Side-chain edits in a minibinder designed against a bacterial cupin-domain protein

Target sequence: MTDVIVTSKDDARIWMEDQEVCREYYKTDKITFGMSELQPGAVGAIDPGHAEAHEVFFCVQGEVLCYVSQDNKYYHLKEGDAMLVPQGKDHKLFNIGDVKAILTWSCAPHQ

Starting binder sequence: DPEDMTVDEQHEREVELDEIAAGIKRELYKTPPGEDSQDLNHAFAAVADERAAVQKELARIAAR

The two are predicted to dock like this:
């Protein structure tokens, strides 16, 4: 792939993970990138970890708890926070805030 | 189990879970930054999970 690609929100692939709205903008051999939206009180599905990739979340708006079952711990992300999930760890998002939570997620190398 | 409840009981449970969640959230916001809040996090998540299960069952019934 050698071209610059711009993908609008309307053209991203969209699906639901329980109450989490997921949008995937890119999935290349080097990187996966997308975003998620959760309404207040919403709970996402557990997302299995990546055997070979790190995943970074960035909280654009609102706040979430992220459960990592391997740690049996909840990690709190507020607006402007980032979280690195190492290979082999899953995650599940809970919108603990009073507004719609918006996060981006990136995996590298490719998932 | 939401499947064992009437629709009215499910709506009543949803209201009750919202009240419980609000109480837990108030305690979480009182927790100073850097202090361990994992017990409250687990409690909030359990309530949120049950609430989501109730909502899922109500949606399933409405789709019939």
């Amino acid at each position: 792939m050698t071209d610059v690609i711009v993908t609008s929100k309307d053209d991203a692939r969209i699906w639901m993970e329980d109450q989490e709205v997921c949008r995937e903008y890119y999935k290349t051999d080097k990187i996966t990138f997308g975003m998620s939206e959760l309404q207040p009180g919403a709970v996402g599905a557990i997302d299995p970890g990546h055997a070979e990739a790190h995943e970074v979340f960035f909280c654009v708006q609102g706040e979430v708890l992220c459960y990592v079952s391997q740690d049996n711990k909840y990690y709190h992300l507020k607006e402007g926070d980032a979280m690195l999930v190492p290979q082999g760890k899953d995650h599940k998002l809970f919108n603990i805030g009073d507004v719609k939570a918006i996060l981006t997620w990136s995996c590298a190398p490719h998932q | 189990d939401p499947e064992d409840m009437t629709v009215d009981e499910q709506h009543e449970r949803e209201v009750e879970l919202d009240e419980i969640a609000a109480g837990i959230k108030r305690e979480l916001y009182k927790t100073p930054p850097g202090e361990d809040s994992q017990d409250l996090n687990h409690a909030f998540a359990a309530v949120a999970d049950e609430r989501a299960a109730v909502q899922k069952e109500l949606a399933r019934i409405a789709a019939r």

The site on the target, a bacterial cupin-domain protein, centred on the strand residues L65, Y74 and F94 and the loop residue I96. Around this hydrophobic surface lay the charged E63, K92 and D98 and a loop carrying G41 and V43. The 64-residue binder laid its second helix across the site, while its first helix supplied contacts from K25, L28 and Y29. All structures and binding outcomes described here were computational estimates, and none was measured.

Each trial altered the working design, meaning the best variant up to that point. The first made Q38N in the binder's second helix, where the glutamine rested against target K73 and Y74 and hydrogen-bonded to the Y74 backbone. The edit was predicted to diminish binding and was set aside. No reliable pose emerged, but asparagine, one methylene shorter, may have been unable to reach that backbone.

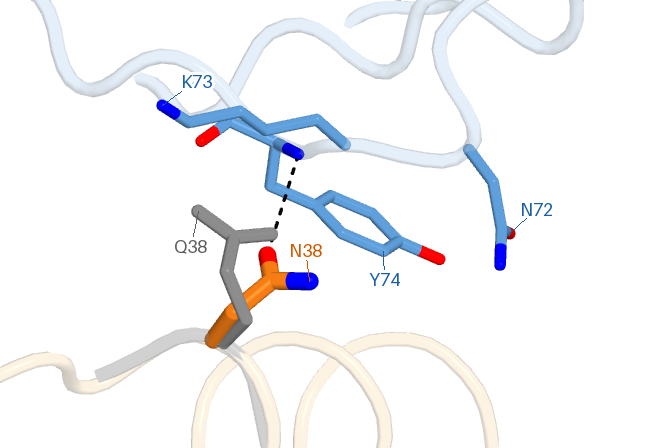
Q38N beside target N72, K73 and Y74, with the old side chain in gray, the new one in orange and target residues in blue. Only one of the repeated predictions is pictured each time, with dashes for its possible hydrogen bonds; some don't hold up in repeat predictions, and the text doesn't count them.

A48L enlarged a binder alanine that touched target F94. This brought a large predicted gain and entered the working design. The leucine reached both F94 and G41, and binder R51 acquired a hydrogen bond to the G41 backbone. The larger side chain probably filled vacant space between strand and loop.

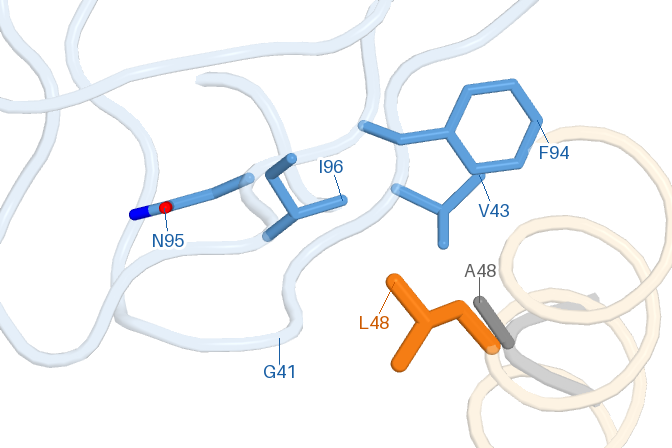
A48L with target G41, V43, F94 and I96.

One helical turn away, A45L made the same substitution at an alanine lying against target Y74 and F94. It was predicted to be severely damaging, so A45 stayed. The binder could not be placed with confidence; plausibly, the helix sat too close to the two rings to admit a leucine.

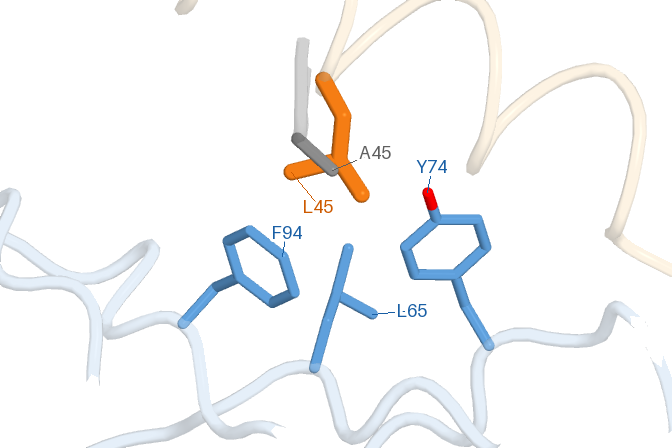
A45L with target L65, Y74 and F94.

The next trial combined Y29F, N41H and H42R. Binder Y29 had touched and hydrogen-bonded to target E63, N41 had contacted L65 and Y74, and H42 had leaned on Y74. A large predicted loss ruled out the set. H41 and R42 kept the same partners, but F29 made no consistent contact and the R51 hydrogen bond disappeared. Removal of the tyrosine hydroxyl may have contributed, although its effect was not isolated.

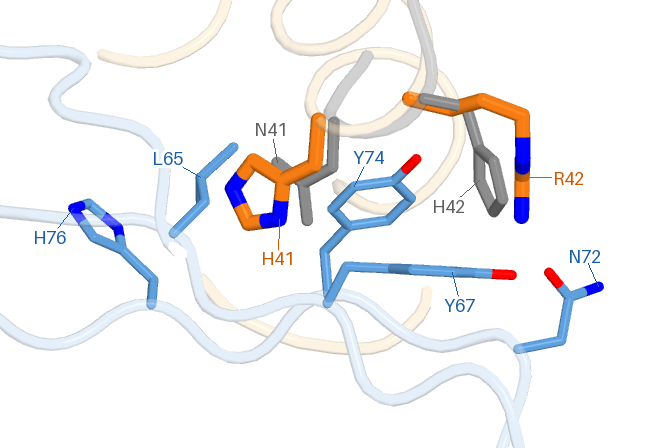
N41H and H42R with target L65, Y67, N72, Y74 and H76.

Q38M replaced the glutamine that met target K73 and the Y74 backbone with a nonpolar side chain of similar length. It was predicted to destabilize the complex greatly and was not kept. Methionine found no lasting contact, suggesting that length was of little use without a hydrogen-bonding amide.

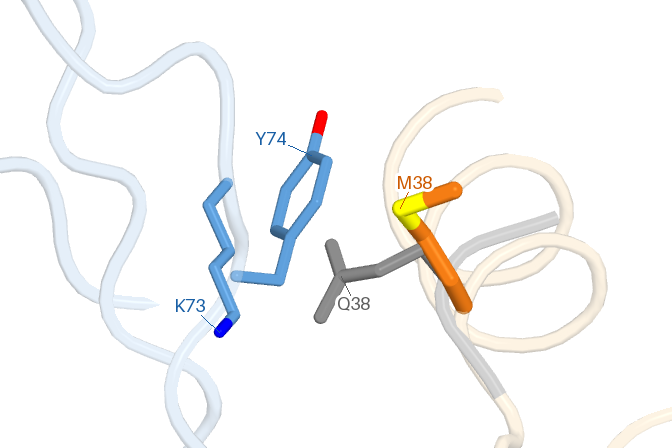
Q38M with target K73 and Y74.

N41F, F44I and A45L together altered the middle of the second helix, where N41 met target L65 and Y74, F44 met I96, and A45 met Y74 and F94. The combination was predicted to diminish binding sharply and was dropped. F41 additionally reached H76 and L45 reached L65, whereas I44 only grazed L65 and I96. The binder shifted, gaining contacts through its first helix but losing the packing of L48 and the salt bridge from D49 to target K92. Bulk at position 45 may have displaced the helix.

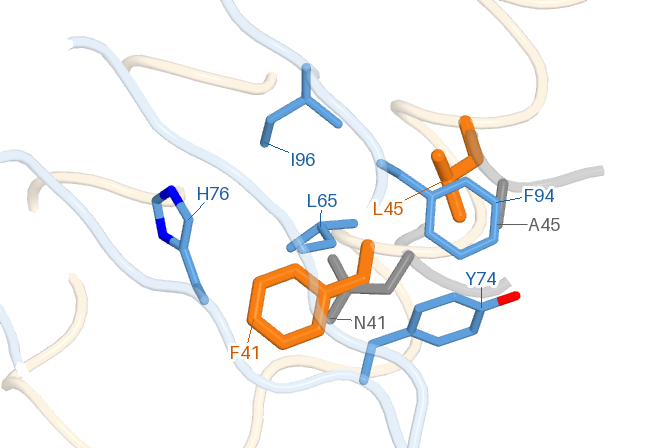
A45L and N41F with target L65, Y74, H76, F94 and I96.

With Q38T, a small polar residue took over from the glutamine touching target K73 and bonded to the Y74 backbone. The result was a predicted loss, and Q38 remained. Threonine did not engage the target steadily. All three replacements were consistent with a need for both the reach and the amide of glutamine.

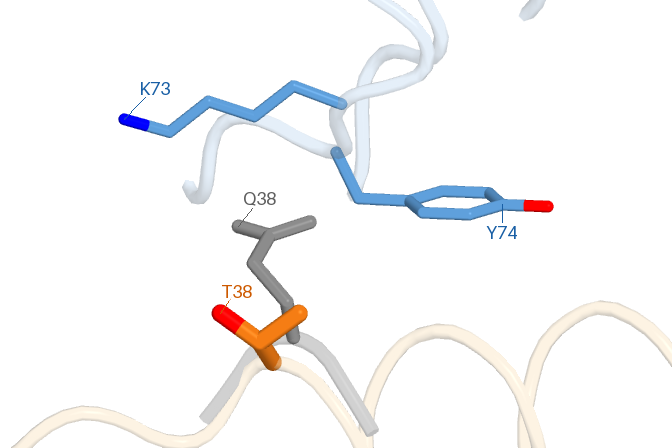
Q38T with target K73 and Y74.

In the first helix, K25N exchanged a lysine that formed a salt bridge with target D98. The edit was predicted to be highly damaging and was discarded. There was no dependable pose to inspect, but a short, neutral asparagine could not have preserved the charge pair, which likely mattered.

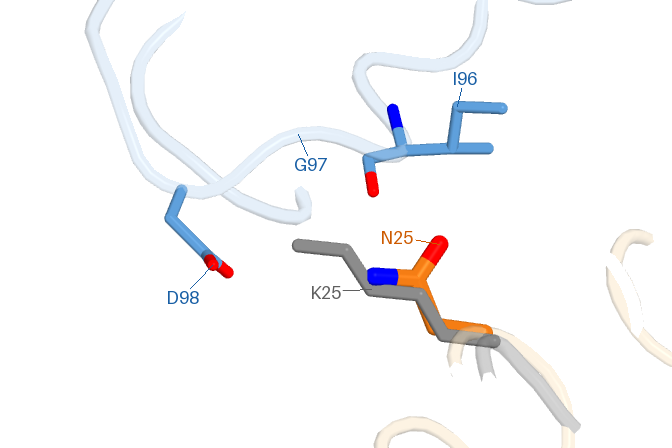
K25N, laid onto the earlier design's pose, with target I96, G97 and D98.

N41M changed the binder asparagine lying on target L65 and Y74. It was predicted to boost binding and was carried forward. Methionine touched the same two residues, while binder K25 gained a hydrogen bond to the backbone of target I96. A flexible, nonpolar side chain presumably suited this hydrophobic patch better than an amide.

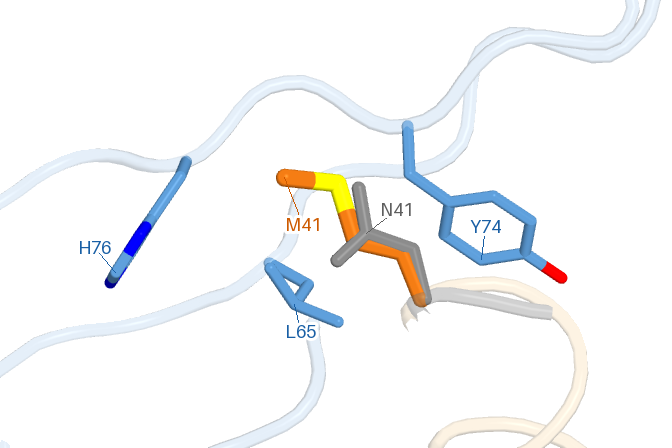
N41M with target L65, Y74 and H76.

A45L was then tested with M41 in place, the alanine still facing target Y74 and F94. The predicted loss was again large, and alanine was retained. Once more no trustworthy pose was obtained, so the apparent shortage of room seemed to persist beside the new neighbour.

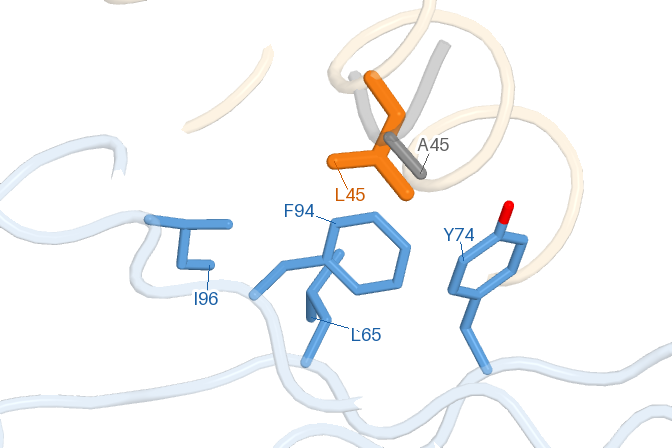
A45L with target L65, Y74, F94 and I96.

Farther along the helix, Q55M replaced a glutamine hydrogen-bonded to target Q19. This was predicted to destabilize the complex and was not adopted. Methionine merely brushed Q19, and the bond from binder R51 to target G41 was lost. The polar contact may have helped hold this end of the helix down.

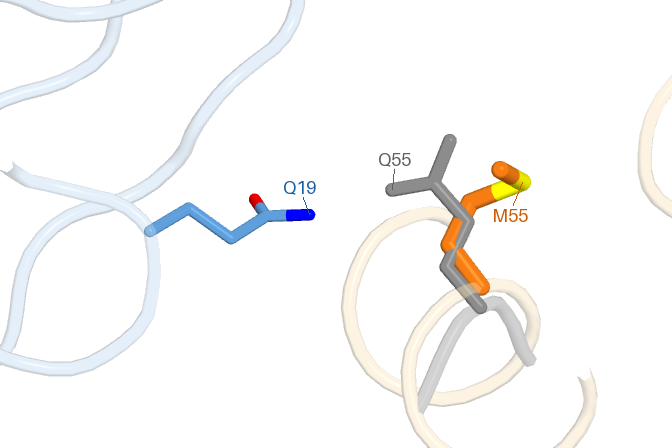
Q55M with target Q19.

Y29F, H42M and D49L were made together. Y29 had bonded to target E63, H42 had touched Y74, and D49 had paired with K92 while resting on F94. The set was predicted to be damaging, leaving the working design unchanged. M42 and L49 still contacted Y74 and F94, respectively, but the links to E63 and K92 vanished, as did the contact of binder A52 with target V43. Losing two polar interactions was a likely cause, though no single edit could be blamed.

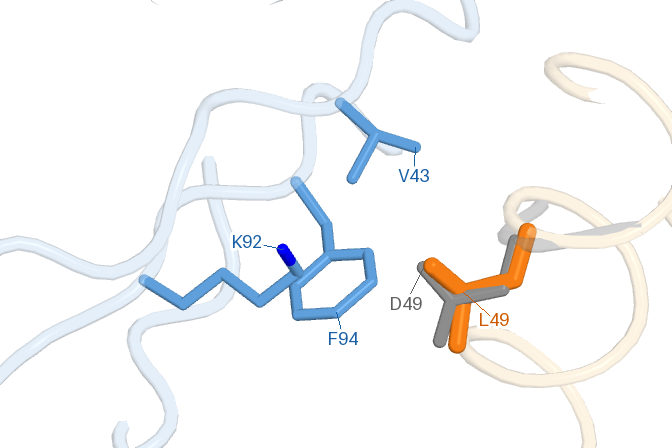
D49L with target V43, K92 and F94.

Another trial joined L28M, M41F and A45Y. L28 by then only skimmed target I96, while M41 lay on L65 and Y74, and A45 on Y74 and F94. The variant was rejected with a large predicted loss. M28 remained marginal, F41 added H76, Y45 added K92, and binder H42 gained a hydrogen bond to Y74. However, binder Y29 and D49 lost their packing against E63 and F94. The new rings may have crowded the interface despite touching more residues.

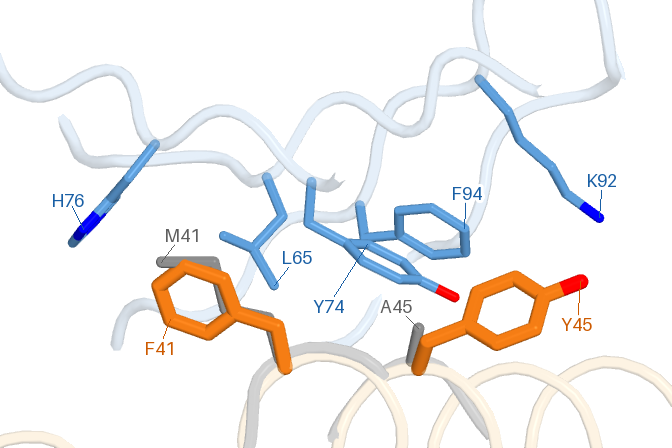
M41F and A45Y with target L65, Y74, H76, K92 and F94.

R64Q altered the binder's C-terminal residue, which had no persistent contact with the target. It was predicted to be tolerated, without benefit, and R64 stayed. The glutamine was equally unengaged, as expected so far from the site.

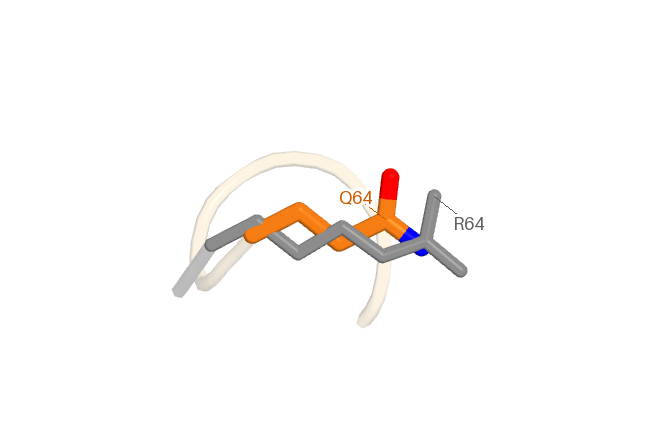
R64Q, with no target residue near enough to be drawn.

L48V shortened the leucine spanning target G41 and F94. Binding was predicted to diminish greatly, so leucine was kept. Valine touched both residues, but the salt bridges from binder K25 to target D98 and from D49 to K92 were lost, along with the D49 contact on F94. K25 paired with E63 instead, and binder Y29 and H42 gained contacts with H76 and N72. Leucine's reach may have seated the helix better, and valine is also less favorable in helices.

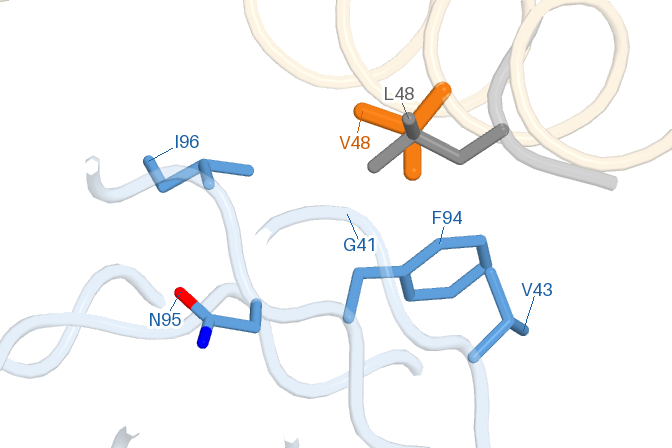
L48V with target G41, V43, F94 and I96.

D1G, E14L and F44L changed two binder residues with no regular target contact, D1 and E14, and the phenylalanine lying on target I96. Together they were predicted to be advantageous, and all three joined the working design. L44 still touched I96, while G1 and L14 stayed out of the interface. The contacts did not explain the gain, which could not be assigned to any one edit.

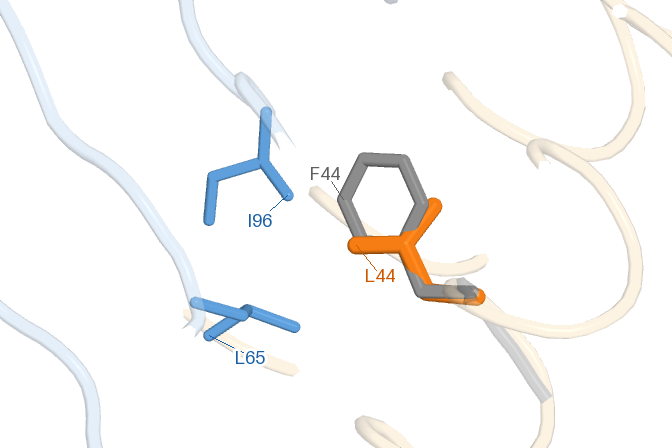
F44L with target L65 and I96.

H42S replaced a histidine that hydrogen-bonded to target N72 and leaned on Y74. The edit was predicted to be roughly neutral and was not carried forward. Serine kept the Y74 contact without the hydrogen bond, while binder Q38 and L48 gained packing against Y74 and I96, respectively, perhaps in compensation.

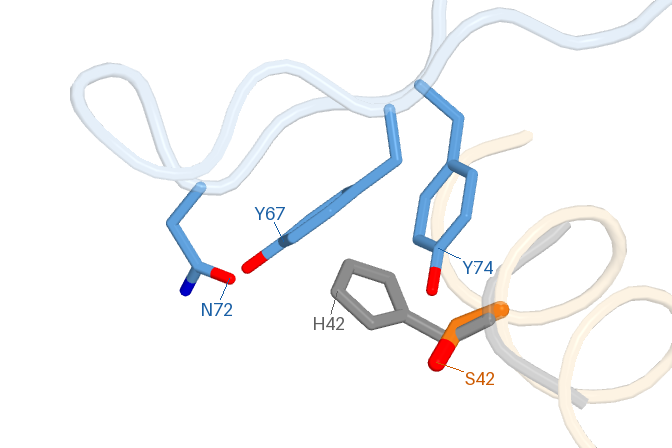
H42S with target Y67, N72 and Y74.

The best design overall carried D1G, E14L, N41M, F44L and A48L, with a confidently modelled interface and a large predicted gain over the start.

Final binder sequence: GPEDMTVDEQHERLVELDEIAAGIKRELYKTPPGEDSQDLMHALAAVLDERAAVQKELARIAAR

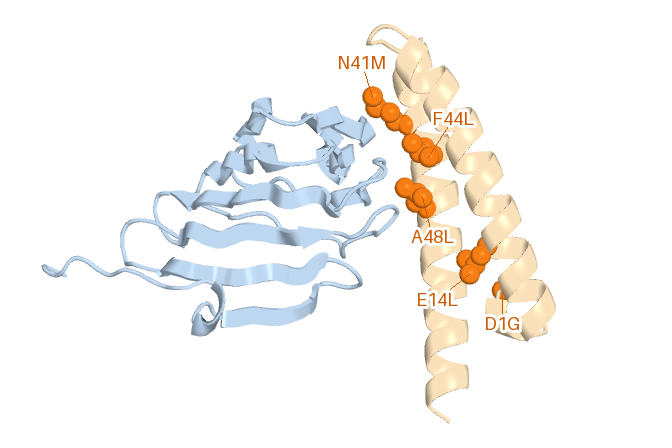
The final complex, with the target in pale blue, the binder in pale orange and side chains that differ from the start as orange spheres.

Against this target, the predictions favor a helix whose nonpolar side chains are sized to the surface: methionine at binder position 41 over target L65 and Y74, leucine rather than alanine or valine at 48 between G41 and F94, and a small alanine at 45 against Y74 and F94. Leucine at 44 is compatible with covering I96, although it was never tested alone. Position 42 accepts serine as well as histidine.

Around that core, the predictions favor keeping the polar links from binder K25 to target D98, Q38 to the Y74 backbone and Q55 to Q19. Those from Y29 to E63 and D49 to K92 also appear worth preserving, on the weaker evidence of combined edits. The changes to avoid are added bulk at 45, a shorter side chain at 48, and replacement of these polar residues with ones too short or too nonpolar to bond with their partners.